Side-chain swaps in an antibody Fv modelled against a helix-turn-helix domain protein

The target is a helix-turn-helix domain protein with the sequence: MEIRCRLGELLEERGLMKKFIAKKLEVSPQTVSSWIHNNHFIPMDKAFWLADFLGVKVDDLYEIKKDPQ

The starting Fv, numbered sequentially along each of its heavy and light chains, is: VH: EVQLQQSGTVLARPGASVKMSCKASGYTFTSYSLHWVKQRPGQGLEWIGTINRNGRTASYNQKFKGKAKLTAVTSASTAYMEVSSLTNEDSAVYYCTREIDYFNFGLGYWGQGTSVTVSS VL: DVLMTQTPLSLPVSLGDQASISCRSSQSLDERILALLLEWYLQKPGQSPKLLIYKASNRFSGVPDRFSGSGSGTDFTLKISRVEAEDLGVYYCFQEGLEDTFGGGTKLEIK

Structure prediction before any mutation:
């Protein structure tokens, strides 16, 4: 089972830059990249903010991939 | 009640620096960032930058990088802006302002402004 | 660089008229996101600016319902259904972005 972050595609669909999200959440662009590349999970407070801002549910920020086939 | 009380009028000479203050009350200071806005006499509003809610990091309009420095003393609920190497173009009213809440954008609370006059 | 183009620069009115002020954002973002980041301010003579509208159409606390905001694509409009004397002053749109940007202003004044 693998948990994949969907933030990267959600931002790209809306024309949003990682730098802009970093500014609004008061984190570094590297921190946003670390979420997108599954190096770290998005903190819950920021996940709620992102969901509200992007117009999605919090659980839409992640996809659960079960074993293939 | 949210209030932003700014420091008084400054008369300064070219080449000097001025440091102005914005004392916040009526809310938890570290819950919200503060913005600074410039307005020259008879002219429009310009966004200068934002001091983050942690009081340690700031983001700037590129035009004001190296001209303005934003700081805060969180234990005193006070934000500061220093404007350096003053010229006549720095003569303006400077406002501090706070966002309305965490989820929404909008500068809902404004200080009364600090007037700076740079005279030769 | 974001450019906020505000029209007209000056809007002479009679009391009781409807007024309409336009603002165009040069920011290339999804239409919904642009609206979330768009605000309107009024500055009366000798006063600090005051927030009127946020999220393109939401009235801030204490703002009369004669003020309304709307948007389509990158174009945003502030309307005042019946201008009152206390509505006179300079109106600014504001676009949040990588660098936040005010429009140039529209002066609402008596004919």
């Amino acid at each position: 089972m693998e948990i994949r972050c969907r933030l990267g595609e959600l931002l790209e669909e809306r024309g949003l830059m990682k730098k802009f999200i970093a500014k609004k959440l008061e984190v570094s662009p590297q921190t946003v990249s670390s979420w997108i590349h599954n190096n770290h999970f998005i903190p819950m407070d920021k996940a709620f903010w992102l969901a509200d801002f992007l117009g999605v549910k919090v659980d839409d920020l992640y996809e659960i991939k079960k074993d293939p086939q | 009640e949210v209030q932003l009380q700014q420091s008084g009028t400054v008369l300064a000479r070219p080449g000097a620096s001025v440091k102005m203050s914005c004392k916040a009350s009526g809310y938890t200071f570290t819950s919200y960032s503060l913005h600074w806005v410039k307005q020259r006499p008879g002219q429009g509003l310009e966004w200068i930058g934002t001091i983050n809610r942690n009081g340690r990091t700031a983001s700037y309009n590129q035009k004001f990088k190296g001209k303005a420095k934003l700081t805060a003393v969180t234990s005193a609920s006070t934000a500061y802006m220093e404007v350096s190497s003053l010229t006549n173009e720095d003569s303006a009213v400077y406002y501090c302002t706070r966002e309305i809440d965490y989820f929404n954008f909008g500068l809902g609370y404004w200080g009364q402004g600090t007037s700076v006059t740079v005279s030769s | 660089d974001v450019l906020m183009t505000q029209t007209p620069l000056s809007l002479p009115v009679s009391l009781g008229d409807q007024a309409s002020i336009s603002c165009r954002s040069s920011q290339s973002l999804d239409e919904r996101i642009l609206a979330l980041l768009l605000e309107w301010y009024l500055q009366k003579p000798g006063q600090s600016p005051k927030l009127l509208i946020y999220k393109a159409s939401n009235r801030f606390s204490g703002v009369p319902d004669r003020f309304s905001g709307s948007g389509s694509g990158t174009d945003f409009t502030l309307k005042i259904s019946r201008v009152e004397a206390e509505d006179l002053g300079v109106y600014y749109c504001f676009q949040e972005g990588l660098e936040d940007t005010f429009g140039g202003g529209t002066k609402l004044e008596i004919k």

All structures and effects on binding described here are computed, reflecting how a structure prediction model judges the interface, and none has been measured.

Trial 1. On this prediction, heavy R53Y would make binding much weaker. In the starting design, which is the first baseline, this CDR-H2 arginine lies against E26 in a target loop and holds it through a salt bridge and a backbone hydrogen bond. With tyrosine, the model finds no reliable placement for the antibody. A neutral ring cannot pair with a carboxylate as arginine does, so the loss of charge is a likely cause.

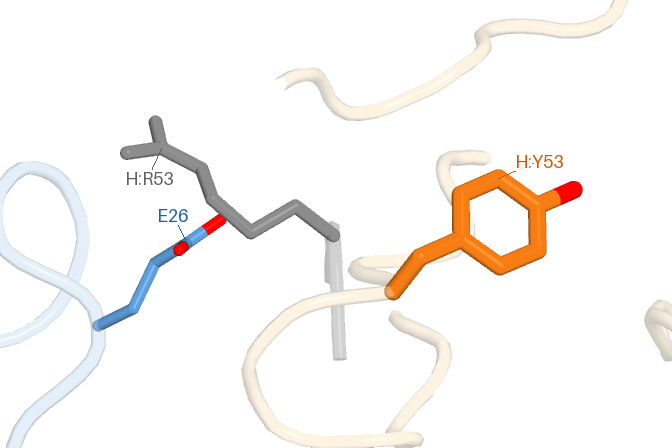
Heavy R53Y beside target E26, with the old side chain in gray, the new one in orange and target residues in blue. Dashes in these pictures mark polar contacts in a single prediction; the description keeps to bonds found in a majority of the models.

Trial 2. In the light L98R variant, predicted recognition of the target is poorer than in the baseline. The CDR-L3 leucine rests against target M17, K19 and F20 and makes a backbone hydrogen bond to target K23. Arginine keeps only the M17 contact and adds a hydrogen bond to the backbone of target G15. That bond apparently does not repay the lost nonpolar contact, and a positive charge may be unwelcome near the target's lysines.

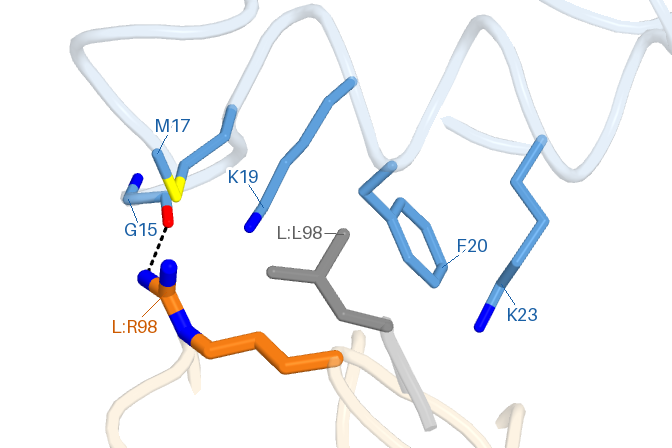
Light L98R with target G15, M17, K19, F20 and K23.

Trial 3. The model suggests that light L36F/L37I leaves affinity for the target lower than before. Both CDR-L1 leucines touch target F53, and light L37 also reaches target F20. The new phenylalanine still meets F53, but the isoleucine only grazes it and loses F20. Meanwhile, heavy F103 trades target D52 for F48. Isoleucine branches closer to the backbone than leucine and may fit these helical aromatic residues less well, although either swap could be responsible.

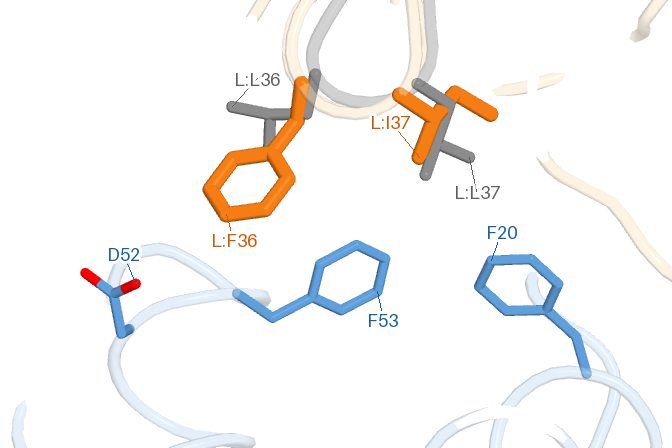
Light L36F/L37I with target F20, D52 and F53.

Trial 4. Introducing heavy S33L is predicted to decrease affinity for the target. The small CDR-H1 serine only brushes target E26, whereas leucine presses against it. Elsewhere, light R32 comes close to the similarly charged target R14. The fuller contact brings no benefit, perhaps because a bulky nonpolar group crowds a carboxylate that prefers water or polar partners.

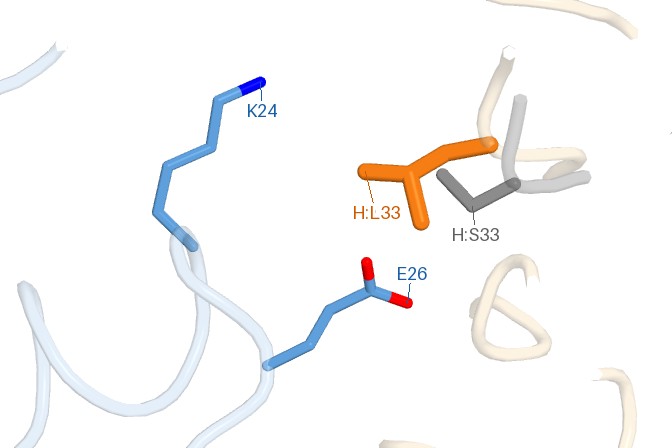
Heavy S33L with target K24 and E26.

Trial 5. The predicted affinity class for light R32L is severely compromised. This CDR-L1 arginine donates a hydrogen bond to the backbone of target F53. Leucine has no side-chain donor and makes no lasting contact with the target. The backbone hydrogen bond between heavy R53 and target E26 also disappears, as does the contact of light L29 with target G15. These wider losses suggest that the arginine helps to position the whole Fv.

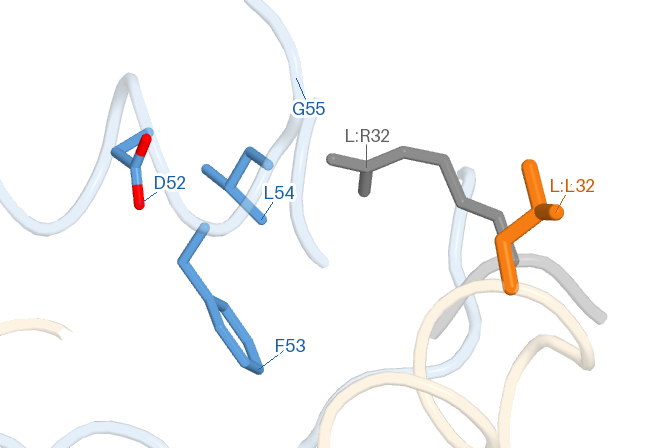
Light R32L with target D52, F53, L54 and G55.

Trial 6. On this prediction, heavy N52R with light L37I would make binding weaker. In CDR-H2, the arginine keeps the asparagine's contact with target E26 and adds a hydrogen bond to the backbone of target V27. The isoleucine, however, only skims target F20 and F53, which the leucine met firmly. Heavy Y102 and F103 gain target D45 and F48, respectively, while light L29 loses target G15 and L16. Light L37I is shared with trial 3 and loosens the same contacts, which makes it a suspect, though neither trial isolates it.

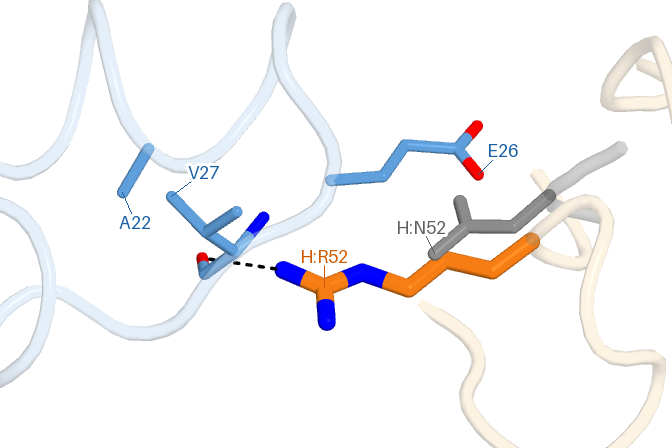
Heavy N52R with target A22, E26 and V27.

Trial 7. In the heavy S33W/F105Y variant, predicted recognition is far poorer than in the baseline. Heavy S33 lies at the edge of target E26, while heavy F105 in CDR-H3 sits against target K24, W49 and F53. The variant yields no dependable structure of the complex. Tryptophan may crowd E26, as leucine seemed to, or the tyrosine hydroxyl may fit poorly among nonpolar groups. The two effects cannot be separated.

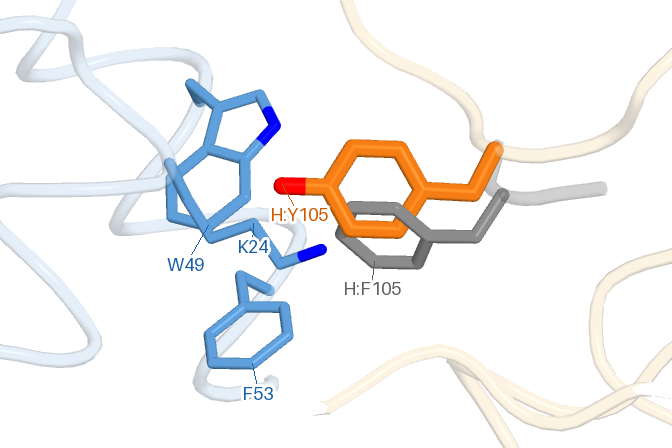
Heavy F105Y with target K24, W49 and F53.

Trial 8. The model suggests that light D30E leaves affinity about where it was, so the baseline stays. The CDR-L1 aspartate lies against target R14, and their backbones share a hydrogen bond. The longer glutamate loses that bond and touches R14 only lightly, while light R32 moves near the same positive side chain. The contacts do not explain why this costs so little, though the retained negative charge may help.

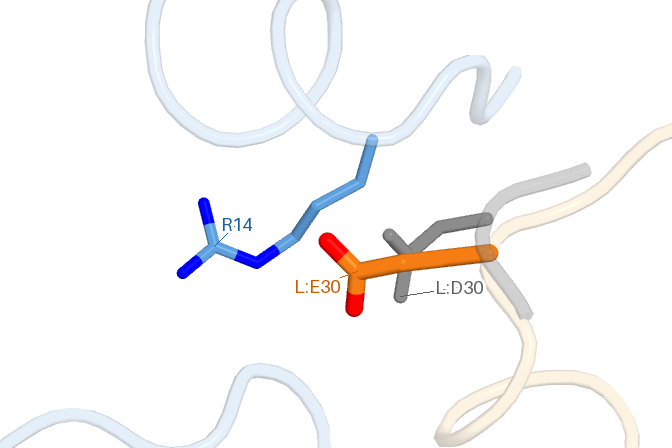
Light D30E with target R14.

Trial 9. Introducing heavy N52Q is predicted to increase affinity for the target. Asparagine and glutamine both rest against target E26, so the contacts offer no clear explanation. Glutamine carries the same neutral amide on a chain one carbon longer, which may let it settle more comfortably beside the glutamate. The swap is carried forward into a new baseline.

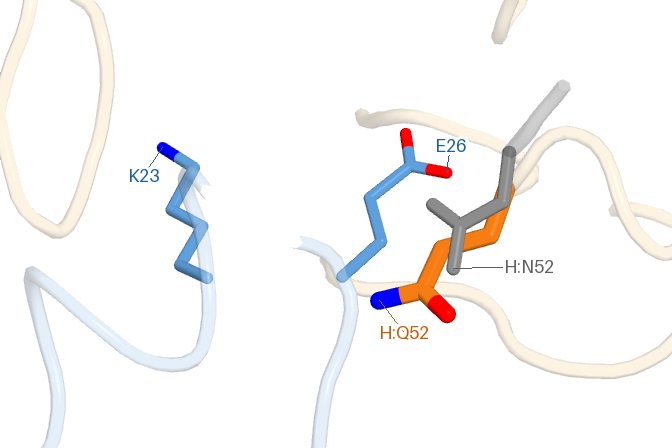
Heavy N52Q with target K23 and E26.

Trial 10. The predicted affinity class for light L36I/G97L is severely compromised. In the baseline, light L36 touches target F53, and light G97 in CDR-L3 makes a backbone hydrogen bond to target K23. The model cannot dock the variant with confidence. Glycine allows close approaches and backbone angles that leucine may prevent, but the altered branching at light position 36 could also contribute.

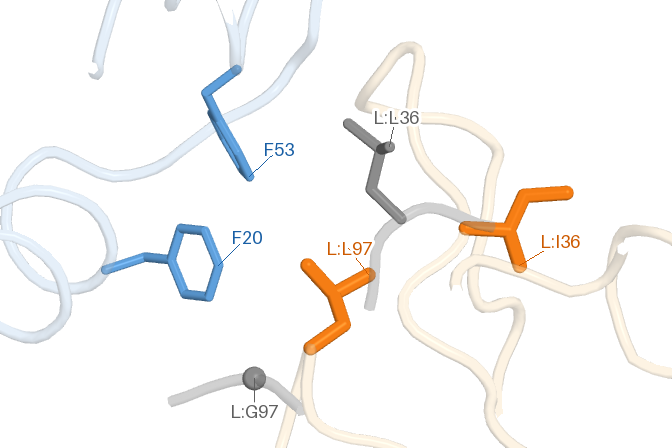
Light L36I/G97L with target F20 and F53.

Trial 11. On this prediction, heavy T57S/F103Y would make binding stronger. Neither threonine nor serine at heavy position 57, in CDR-H2, makes a persistent target contact. In the current baseline, heavy F103 in CDR-H3 lies against target F48 and W49, and tyrosine keeps only W49. Elsewhere, heavy E99 gains a salt bridge to target K24, a lysine already paired with light E96. This added charge pair may account for the gain, but neither swap can be credited alone. Both join heavy N52Q in the baseline.

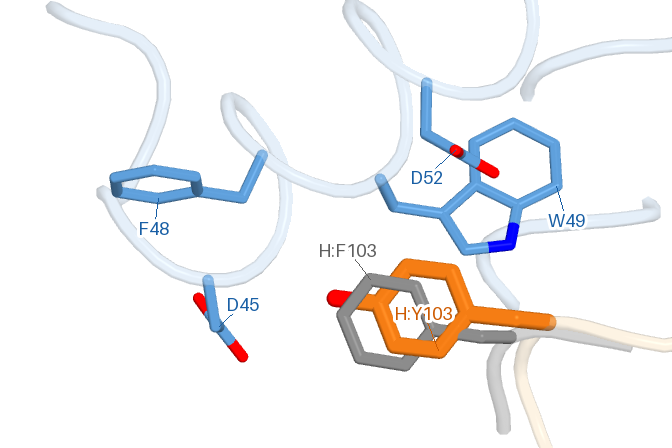
Heavy F103Y with target D45, F48, W49 and D52.

Trial 12. In the heavy F105P variant, predicted recognition is far poorer than in the baseline. The phenylalanine spans target K24, W49 and F53, and with proline no credible complex emerges. Proline removes the broad aromatic face and also constrains the CDR-H3 backbone, either of which could disrupt the fit. Since the variant with tyrosine in trial 7 also fared badly, an aromatic ring may not be enough here, though heavy S33W clouds that comparison.

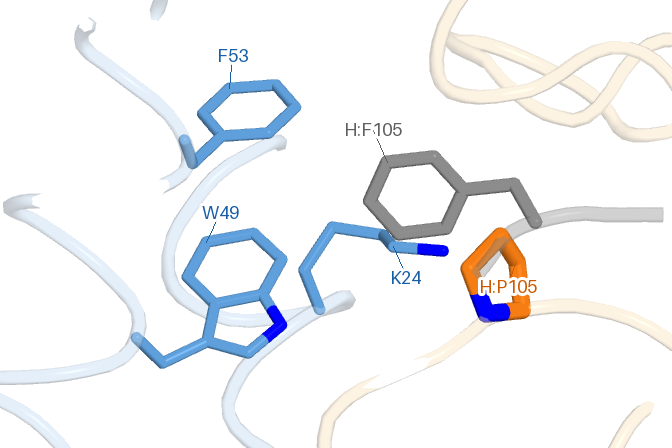
Heavy F105P with target K24, W49 and F53.

Trial 13. The model suggests that light G97S/E99D leaves affinity much lower than before. Both CDR-L3 residues lie by target K23, the glycine bonding to it through the backbone and the glutamate making only slight contact. The variant has no trustworthy bound arrangement. Together with trial 10, this hints that light position 97 tolerates no side chain, small or large, but a second swap is present each time.

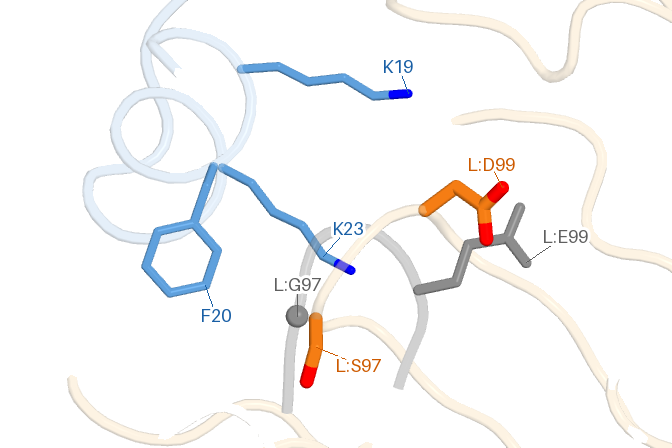
Light G97S/E99D with target K19, F20 and K23.

Trial 14. Introducing light D30L/L98I is predicted to decrease affinity sharply. Leucine at light position 30 loses the backbone hydrogen bond to target R14 and merely brushes target R14, G15 and L16. Isoleucine at light position 98 keeps target K19 and F20 but loses M17 and the hydrogen bond to K23. Light L29 also leaves target G15 and L16, and light R32 loses a bond that it makes in this baseline to the backbone of target D52. Because glutamate was tolerated at light position 30 without the R14 bond, the lost charge or the changed shape at light position 98 seems a likelier cause.

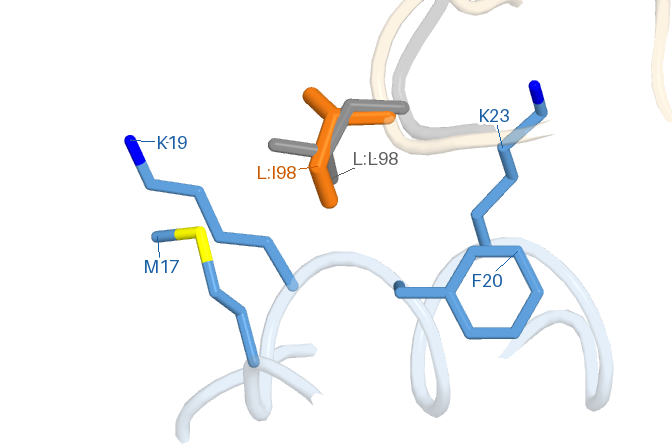
Light L98I with target M17, K19, F20 and K23.

Trial 15. The predicted affinity class for heavy R53H with light L98E is severely compromised. Histidine still touches target E26 and forms a hydrogen bond with it, as heavy S33 now does too, but the salt bridge is gone. Glutamate at light position 98 retains only target M17, and light I33 loses a baseline contact with target R14. The blame cannot be divided, but both swaps echo earlier results. Hydrogen bonds seem a poor substitute for the charge pair at E26, and neither sign of charge reproduces the leucine's contacts.

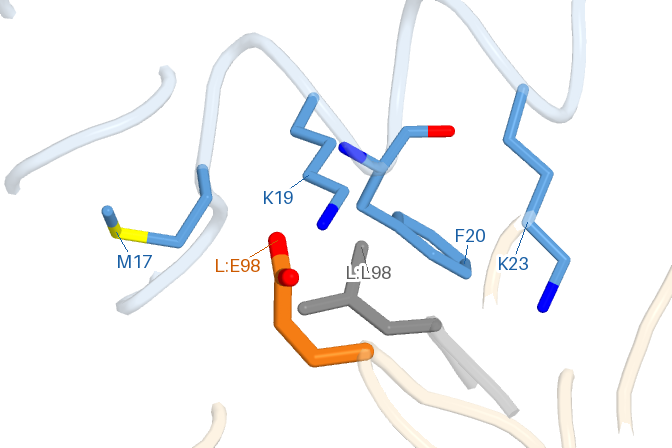
Light L98E with target M17, K19, F20 and K23.

Trial 16. On this prediction, light E96D would make binding much weaker. The CDR-L3 glutamate forms a salt bridge with target K24, and with aspartate the model no longer settles on a binding position. The charge is unchanged but the side chain is one carbon shorter, so reach probably matters here.

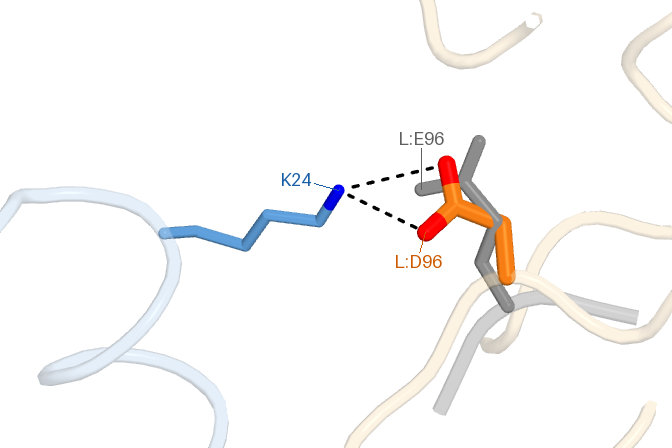
Light E96D with target K24.

Trial 17. In the light D100E variant, predicted recognition is far poorer than in the baseline. Both acids form a salt bridge from CDR-L3 to target K23, so the visible losses lie elsewhere. Heavy E99 loses its salt bridge to target K24, heavy Y102 its backbone hydrogen bond to target W49, and light D30 its backbone bond to target R14. Accommodating the longer side chain may shift the Fv enough to preserve one charge pair at the expense of other contacts.

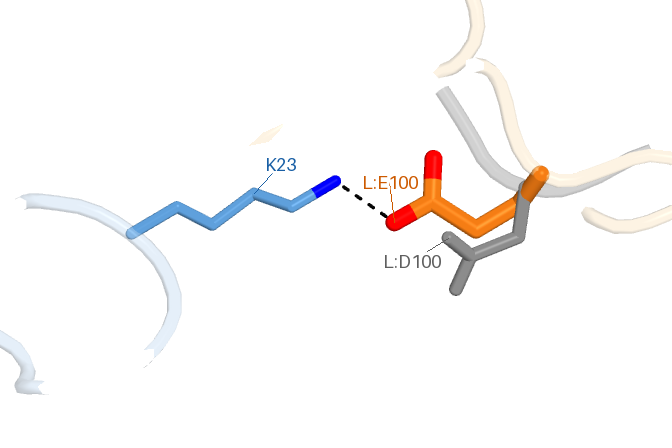
Light D100E with target K23.

The best design overall is the baseline from trial 11, carrying heavy N52Q/T57S/F103Y and an unchanged light chain. It is predicted to bind better than the starting design, with moderate confidence in the modelled interface. Its sequence is: VH: EVQLQQSGTVLARPGASVKMSCKASGYTFTSYSLHWVKQRPGQGLEWIGTIQRNGRSASYNQKFKGKAKLTAVTSASTAYMEVSSLTNEDSAVYYCTREIDYYNFGLGYWGQGTSVTVSS VL: DVLMTQTPLSLPVSLGDQASISCRSSQSLDERILALLLEWYLQKPGQSPKLLIYKASNRFSGVPDRFSGSGSGTDFTLKISRVEAEDLGVYYCFQEGLEDTFGGGTKLEIK

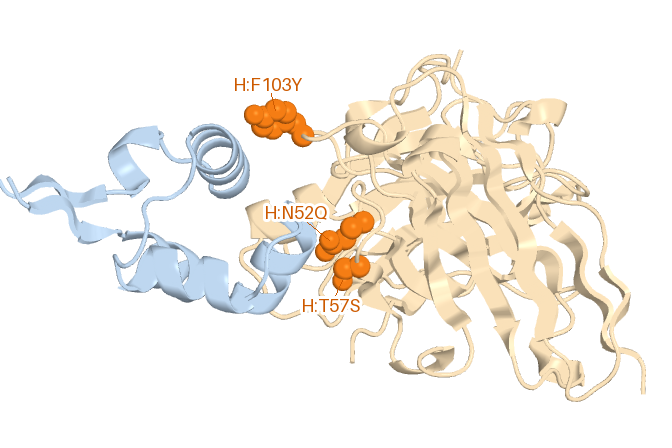
The whole final complex, with the target in pale blue, the binder in pale orange and the side chains that differ from the start as orange spheres.

For this target, the predictions favor charged partners of the proper length. Target E26 is best served by heavy R53, with glutamine at heavy position 52 and a small residue at heavy position 33. Target K24 pairs with light E96 and heavy E99, and target K23 with the shorter light D100. Light R32 supplies hydrogen bonds to the backbone of target D52 and F53, while either acid appears acceptable at light position 30, beside target R14.

On the nonpolar surface, the predictions favor heavy F105 against target K24, W49 and F53, and light L98 against target M17, K19 and F20. Heavy Y102 and Y103 flank target W49, and light L29 and I33 cover the target loop at L16. Leucines at light positions 36 and 37 and glycine at light position 97 also appear worth keeping, although that evidence comes only from paired swaps. The predictions argue against removing either arginine, crowding target E26, putting a charge at light position 98 or placing proline at heavy position 105. They also warn against treating aspartate and glutamate as interchangeable in the salt bridges to target K23 and K24.